Interviewer: What surface of the target does the binder cover?

Designer: The target is a serine/threonine protein kinase from Paenibacillus. The binder, a nanobody, covers largely nonpolar strands, adjoining acidic loops and a helix bearing arginines. All structures and binding outcomes here are computed, not measured.

Interviewer: The target sequence is: MKEYRLPEHAVKIGSGQQGTVYRIAADRCVKLYAKARYAELECEAYCRAEGSPILPDLYEAGADYIIMEYLDGETMQSRLRRTGRLTREDAAQILDTLDEMKKRKFARIDIALFHLFFYRGGKMKIIDLVHAYSQYCAVPIVLTEGLRRMNLLESFLEHVEALDSKRLRDWDELIKRSG

The starting nanobody, numbered sequentially along its chain, is: QVQLVETGGGLVQPGGSLRLSCTASGFTFEFYEMRWVRQAPGKGLEWLSGIKSLGSVTTYADSVKGRFTISRDNAKNTLYLQMNSLQPDDTAVYFCAATPYTYGADDDDLDLMKYWGQGTQVTVSS

Folding the sequences together gives this model.
Amino acid sequence: MKEYRLPEHAVKIGSGQQGTVYRIAADRCVKLYAKARYAELECEAYCRAEGSPILPDLYEAGADYIIMEYLDGETMQSRLRRTGRLTREDAAQILDTLDEMKKRKFARIDIALFHLFFYRGGKMKIIDLVHAYSQYCAVPIVLTEGLRRMNLLESFLEHVEALDSKRLRDWDELIKRSG
Amino acid sequence: QVQLVETGGGLVQPGGSLRLSCTASGFTFEFYEMRWVRQAPGKGLEWLSGIKSLGSVTTYADSVKGRFTISRDNAKNTLYLQMNSLQPDDTAVYFCAATPYTYGADDDDLDLMKYWGQGTQVTVSS
């Protein structure tokens, strides 16, 4: 298992409980994990979901790091804060992302708005796969709590009703209890 | 030594145009998101525009949308602001600012700016 040595020009671009992310090139970043177990879980997730259009490219993995595609696009959180509204198309893109997670058999069908990126060609990409297969969650609680804090949850649920009413019925009990 | 140096300010008549430049040194410019911010006399800082590190996304405050255009040339380590249809209310000191923080950051969150320029004066009057 390789240990990663940060290049001198590396620049910290984010950190959290799982570890720290550094920009190392125009198209690349490295995530250095706080625990080797996190690296193992995320690397396994990339393997299990290989070929999915919502994943960043994975260039390298080691015992406590991964090197992945740097996503330069706007996050859904940033877009929603900037526009102040959630459109039918925004909701469709969120649902398409959740559907791709289901297609790839994720145990956790949920995503934070700041981990959901607009990508070229009208696509979306996601980051933070540490718990994709190790935590069960069939209702997007982190997503809906993020929308609630922005006063956009009701708008989102109206669009989901129009786009996929069965899914809304499946979610309703948990969303009502968390709201 | 990190530097951000704004140039291109000056006096212009209402309805006129100016192009501001911000030249960066001492850091890896293409790893940083850039912002234009202004401070009118007696006022606080006002975020105007932002651009992602590779130029893929640009954002604008409502007050300047359609009149101002942000751009960057990473090969020249330079950020630009094209300002058209200038009015007296655009009179301010204009700053460029840089941040490497990309996750969860809003374009108008000025507390996240790591580097600031010293500013260039723009005055719009007849």
């Amino acid at each position: 298992m390789k240990e990663y040595r940060l290049p001198e020009h590396a620049v910290k671009i984010g950190s959290g409980q799982q570890g720290t992310v550094y920009r190392i090139a125009a198209d690349r970043c490295v995530k250095l994990y706080a625990k080797a177990r996190y690296a193992e879980l995320e690397c396994e997730a990339y393997c299990r979901a290989e070929g999915s259009p919502i994943l960043p490219d994975l260039y390298e993995a080691g015992a406590d790091y991964i090197i992945m595609e740097y996503l330069d696009g706007e996050t859904m959180q940033s877009r929603l804060r900037r526009t102040g509204r959630l459109t039918r198309e925004d909701a469709a893109q969120i649902l398409d992302t959740l559907d791709e997670m289901k297609k790839r058999k994720f145990a956790r069908i949920d995503i934070a708005l700041f981990h959901l990126f607009f990508y070229r060609g009208g696509k979306m990409k996601i980051i933070d796969l540490v718990h994709a297969y190790s935590q069960y969650c069939a209702v997007p609680i982190v997503l809906t709590e993020g929308l609630r804090r922005m006063n956009l949850l009701e708008s989102f649920l109206e669009h989901v009703e129009a786009l996929d009413s069965k899914r809304l019925r499946d979610w309703d009990e948990l969303i009502k209890r968390s709201g | 030594q990190v530097q951000l140096v704004e140039t291109g300010g000056g006096l212009v008549q209402p309805g006129g145009s100016l192009r501001l430049s911000c030249t960066a040194s001492g850091f890896t410019f293409e790893f940083y998101e850039m912002r234009w911010v202004r401070q009118a006399p007696g006022k606080g800082l006002e975020w105007l525009s932002g651009i992602k590190s590779l130029g893929s996304v640009t954002t604008y405050a409502d007050s300047v949308k359609g009149r101002f255009t942000i751009s960057r040339d990473n090969a020249k380590n330079t950020l630009y602001l094209q300002m058209n249809s200038l009015q007296p209310d655009d009179t301010a000191v204009y700053f460029c600012a840089a941040t490497p923080y990309t996750y969860g950051a809003d374009d108008d969150d000025l507390d996240l700016m790591k580097y600031w320029g010293q500013g260039t004066q723009v005055t719009v009057s007849s």

True or false: G55D+D106P is predicted to bind better than this parent.

Designer: False, it does worse, with no reliable pose. In CDR3, proline removes D106's salt bridge to target R81. In CDR2, aspartate puts a negative charge near target D72, which G55 only grazes. Either swap could be responsible.

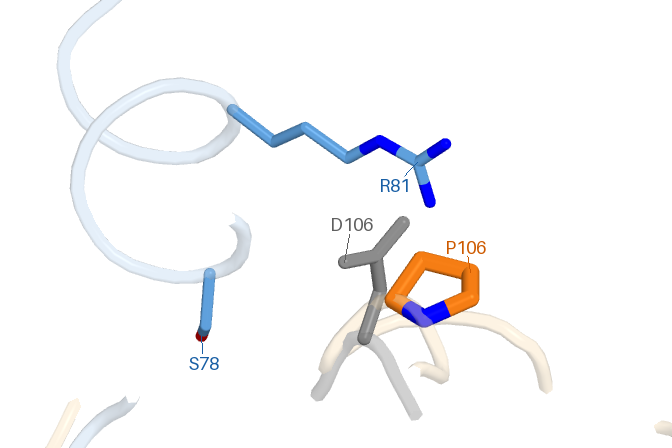
D106P laid onto the parent's pose, with the old side chain gray, the new one orange and target S78 and R81 blue. Here and below, any dashes link polar atoms that lie close in one sampled model; the text counts only contacts that most of the models share.

Interviewer: What does D107Y do to predicted affinity?

Designer: It raises it, and this variant becomes the parent. D107, in CDR3, has no steady partner, whereas tyrosine hydrogen-bonds to target E74 and rests against both E74 and R82. The ring probably adds useful surface while removing a negative charge near an acidic loop.

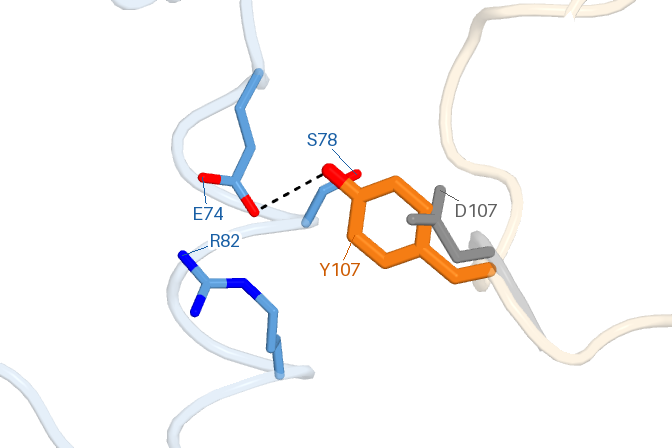
D107Y with target E74, S78 and R82.

Interviewer: Should D106F bind worse than the parent?

Designer: No, the prediction is about the same, so the parent stays. Phenylalanine trades the salt bridge with target R81 for packing against Q77 and R81. The binder's D108 takes over that bridge, which may even out the exchange.

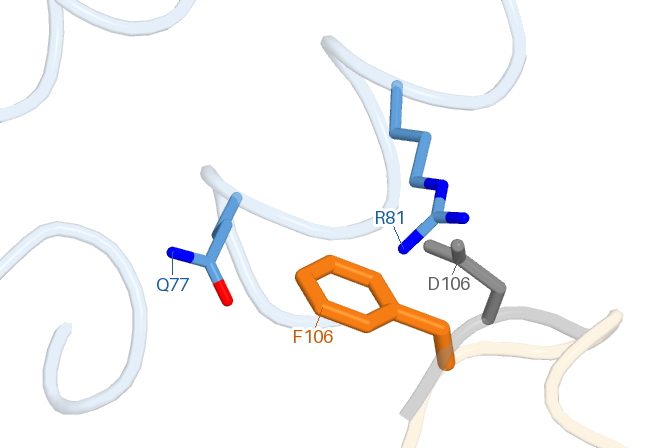
D106F with target Q77 and R81.

Interviewer: True or false: E30S+Y103P should outperform the parent.

Designer: False, predicted binding is weaker. In CDR1, serine keeps the backbone hydrogen bond to target R23. In CDR3, Y103 lies against target I13, F117 and I127, while proline hardly reaches I13. Uncovering that hydrophobic patch is the likelier cause, though this round cannot separate the swaps.

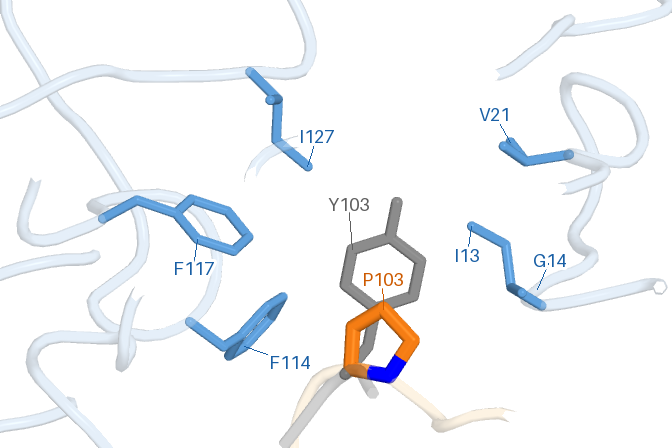
Y103P with target I13, V21, F117 and I127.

Interviewer: How does F31L affect affinity?

Designer: It sharply reduces predicted affinity. F31, in CDR1, nestles among target H9, V11, R23, I24 and A25, and with leucine no dependable pose emerges. Leucine is also hydrophobic, so the site seems to need the ring's size and flat shape.

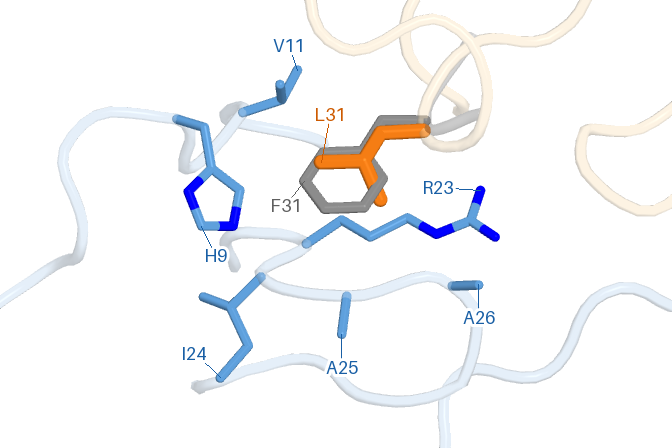
F31L with target H9, V11, R23, I24 and A25.

Interviewer: Is S53W expected to bind worse than the parent?

Designer: Yes, far worse. This CDR2 serine hydrogen-bonds to target R23 and D72, and the tryptophan variant cannot be placed with confidence. A bulky ring probably cannot fit where a small hydroxyl serves charged neighbours.

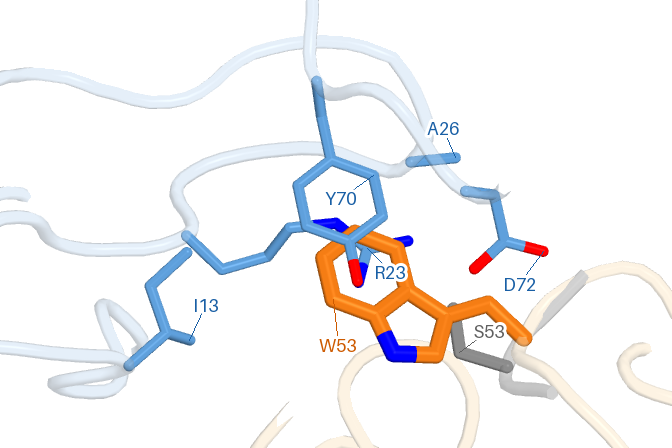
S53W laid onto the parent's pose, with target R23, Y70 and D72.

Interviewer: True or false: T102L would beat the parent in predicted binding.

Designer: False, it falls behind. T102, in CDR3, only brushes target I13 and Y70. Leucine packs against I13 and F117 and gains a backbone hydrogen bond with I13, but the binder's Y103 loses target F117, and CDR2 loses packing too. Leucine may be competing with a more useful neighbour.

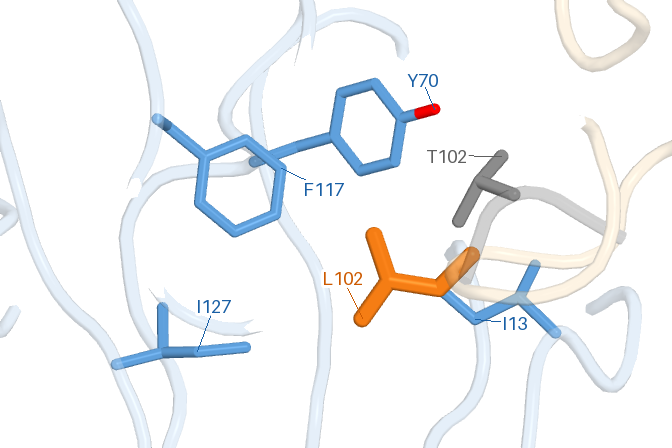
T102L with target I13, Y70, F117 and I127.

Interviewer: What happens to modelled affinity with P100D?

Designer: It drops. Both residues at this CDR3 position touch target V11, so the contacts don't explain it. Proline may brace the loop, or a charge may sit poorly against valine.

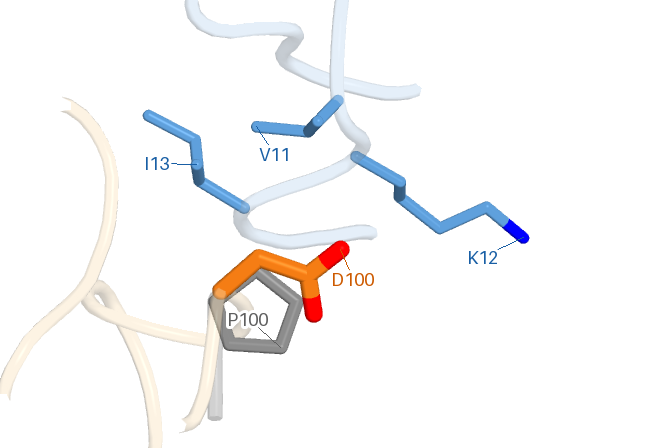
P100D with target V11, K12 and I13.

Interviewer: Should E30L bind less well than the parent?

Designer: Yes, it is predicted to bind far less well, with no trustworthy pose. E30 bonds to target R23 through its backbone, which leucine could also do, so that contact offers no explanation. Perhaps this position needs a polar side chain.

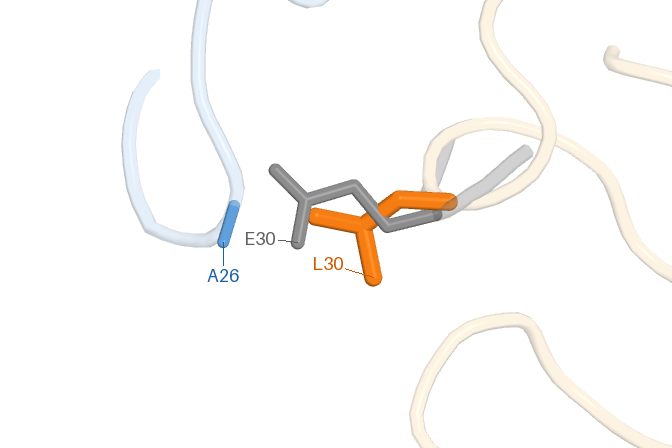
E30L with target A26.

Interviewer: True or false: Y101G+D106E is expected to bind better than the parent.

Designer: True, and both swaps carry forward. In CDR3, Y101 only skims target K12 and I13, so glycine gives up little. Where D106 pairs with target R81, the longer glutamate forms a salt bridge with R149, packs against F114 and makes backbone hydrogen bonds to Q77 and R81. The binder's G104 gains a bond to target H115, although Y107 loses its contacts. The loop appears to resettle, and this round alone credits neither swap.

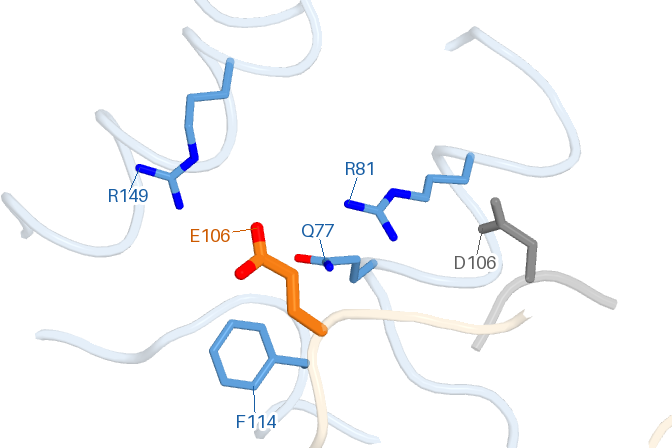
D106E with target Q77, R81, F114 and R149, the old binder laid onto the new pose.

Interviewer: What does F31V do to affinity?

Designer: Predicted affinity falls steeply, and the pose becomes uncertain. In this parent F31 spans target V11, R23, I24 and A25, and a short, branched valine probably cannot cover them.

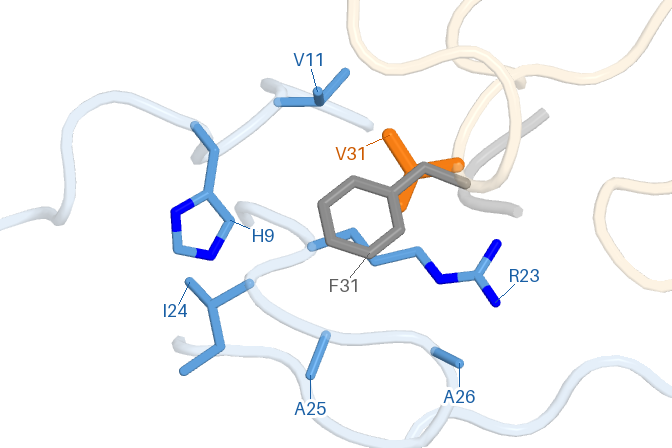
F31V with target V11, R23, I24 and A25.

Interviewer: Is L54K predicted to bind worse than the parent?

Designer: Yes, worse. At this CDR2 position, lysine keeps leucine's packing and backbone hydrogen bond with target D72 but loses A26. It forms no salt bridge with D72, so the charge apparently fails to repay the lost nonpolar contact.

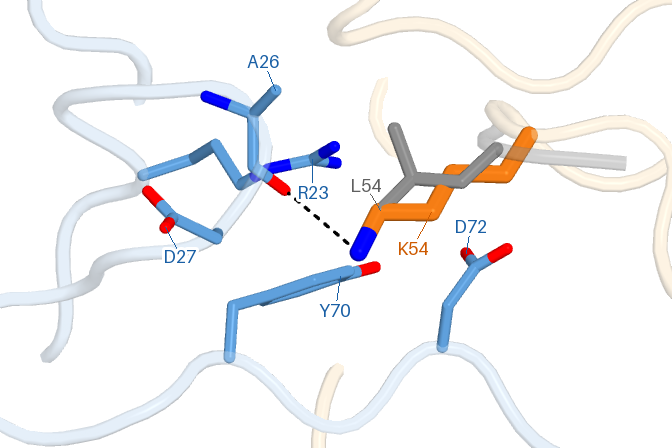
L54K with target A26, D27 and D72.

Interviewer: True or false: F31T should bind more tightly than the parent.

Designer: False, predicted binding is far weaker, with no convincing pose. Threonine is shaped like valine but more polar, so it presumably also leaves bare the target surface from V11 to A25 that the ring touches.

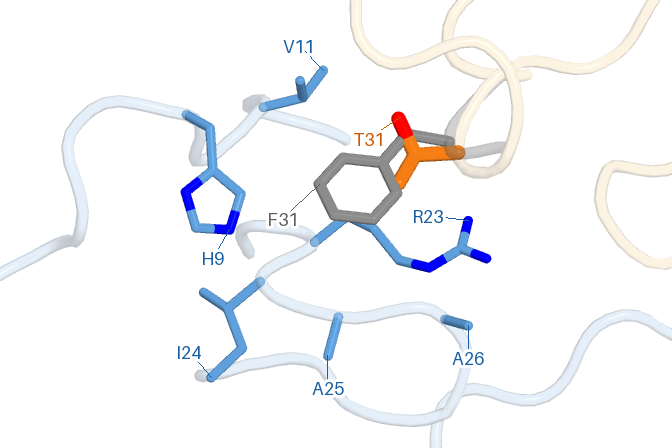
F31T laid onto the parent's pose, with target V11, R23, I24 and A25.

Interviewer: How does F31D change computed affinity?

Designer: It lowers it greatly. Aspartate holds none of the ring's contacts, even with positively charged target R23. The pose shifts, the binder's E30 and S53 lose their hydrogen bonds to R23, and its Y32 leaves target V11. The ring seems to anchor its neighbours too.

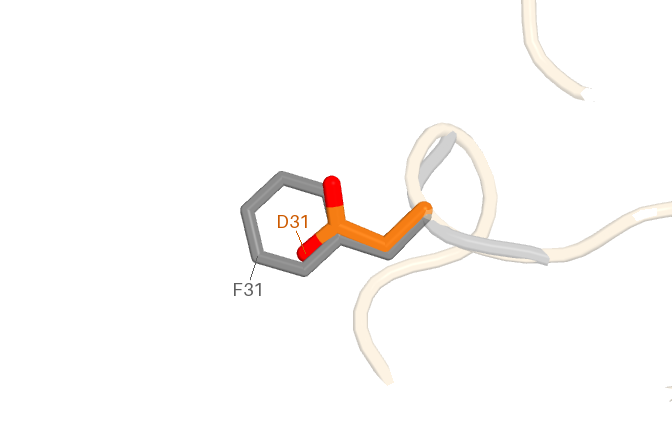
F31D, the old binder laid onto the new pose, with no target residue near enough to draw.

Interviewer: Should E106F bind worse than the parent?

Designer: No, it is predicted to bind better, and it is kept. Phenylalanine gives up glutamate's salt bridge, hydrogen bonds and contact with target F114 to lie against Q77 and R81. The binder's G104 now bonds to target Q77, and Y107 meets target S78 and the backbone of R82, though binder T59 and Y103 shed some contacts. The ring probably suits the long side chains of this helix. Phenylalanine here only ties while Y101 is present, which suggests that glycine at 101 helps the loop accommodate it.

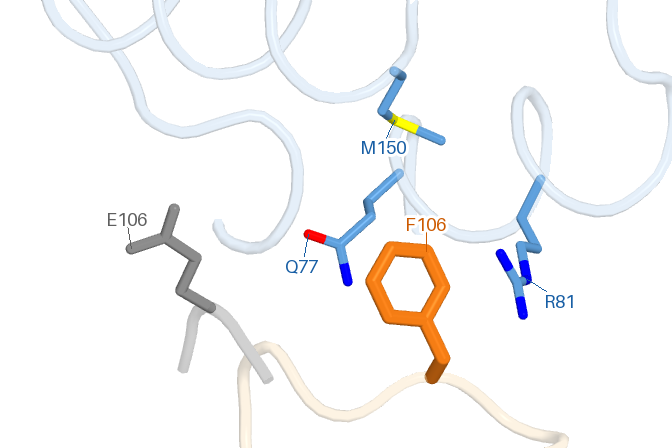
E106F with target Q77, R81 and M150, the old binder laid onto the new pose.

Interviewer: Which design ranks highest overall?

Designer: The one carrying Y101G+D106F+D107Y. It is predicted to bind far better than the start, with a confidently modelled interface. Its sequence is: QVQLVETGGGLVQPGGSLRLSCTASGFTFEFYEMRWVRQAPGKGLEWLSGIKSLGSVTTYADSVKGRFTISRDNAKNTLYLQMNSLQPDDTAVYFCAATPGTYGAFYDDLDLMKYWGQGTQVTVSS

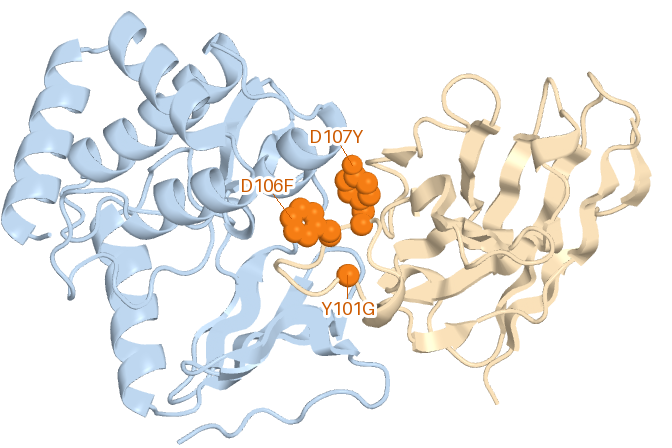
The whole complex, target pale blue and binder pale orange, with side chains that differ from the start as orange spheres.

Interviewer: What does this target want from a binder?

Designer: On the strands, the predictions favor aromatic rings: binder F31 against target V11 and R23 through A25, and probably Y103 against target I13, V21, F117 and I127. Near target R23 and D72, they favor a small hydrogen-bonding S53 and a nonpolar L54. Along the helix, they favor binder F106 and Y107 together with a flexible G101, leaving D108 to pair with target R81.

They disfavor smaller, nonaromatic residues at binder position 31, bulk at 53, leucine at 30 or 102, lysine at 54 and aspartate at 100. Proline at 103 or 106 is also suspect, though each appears only alongside another swap.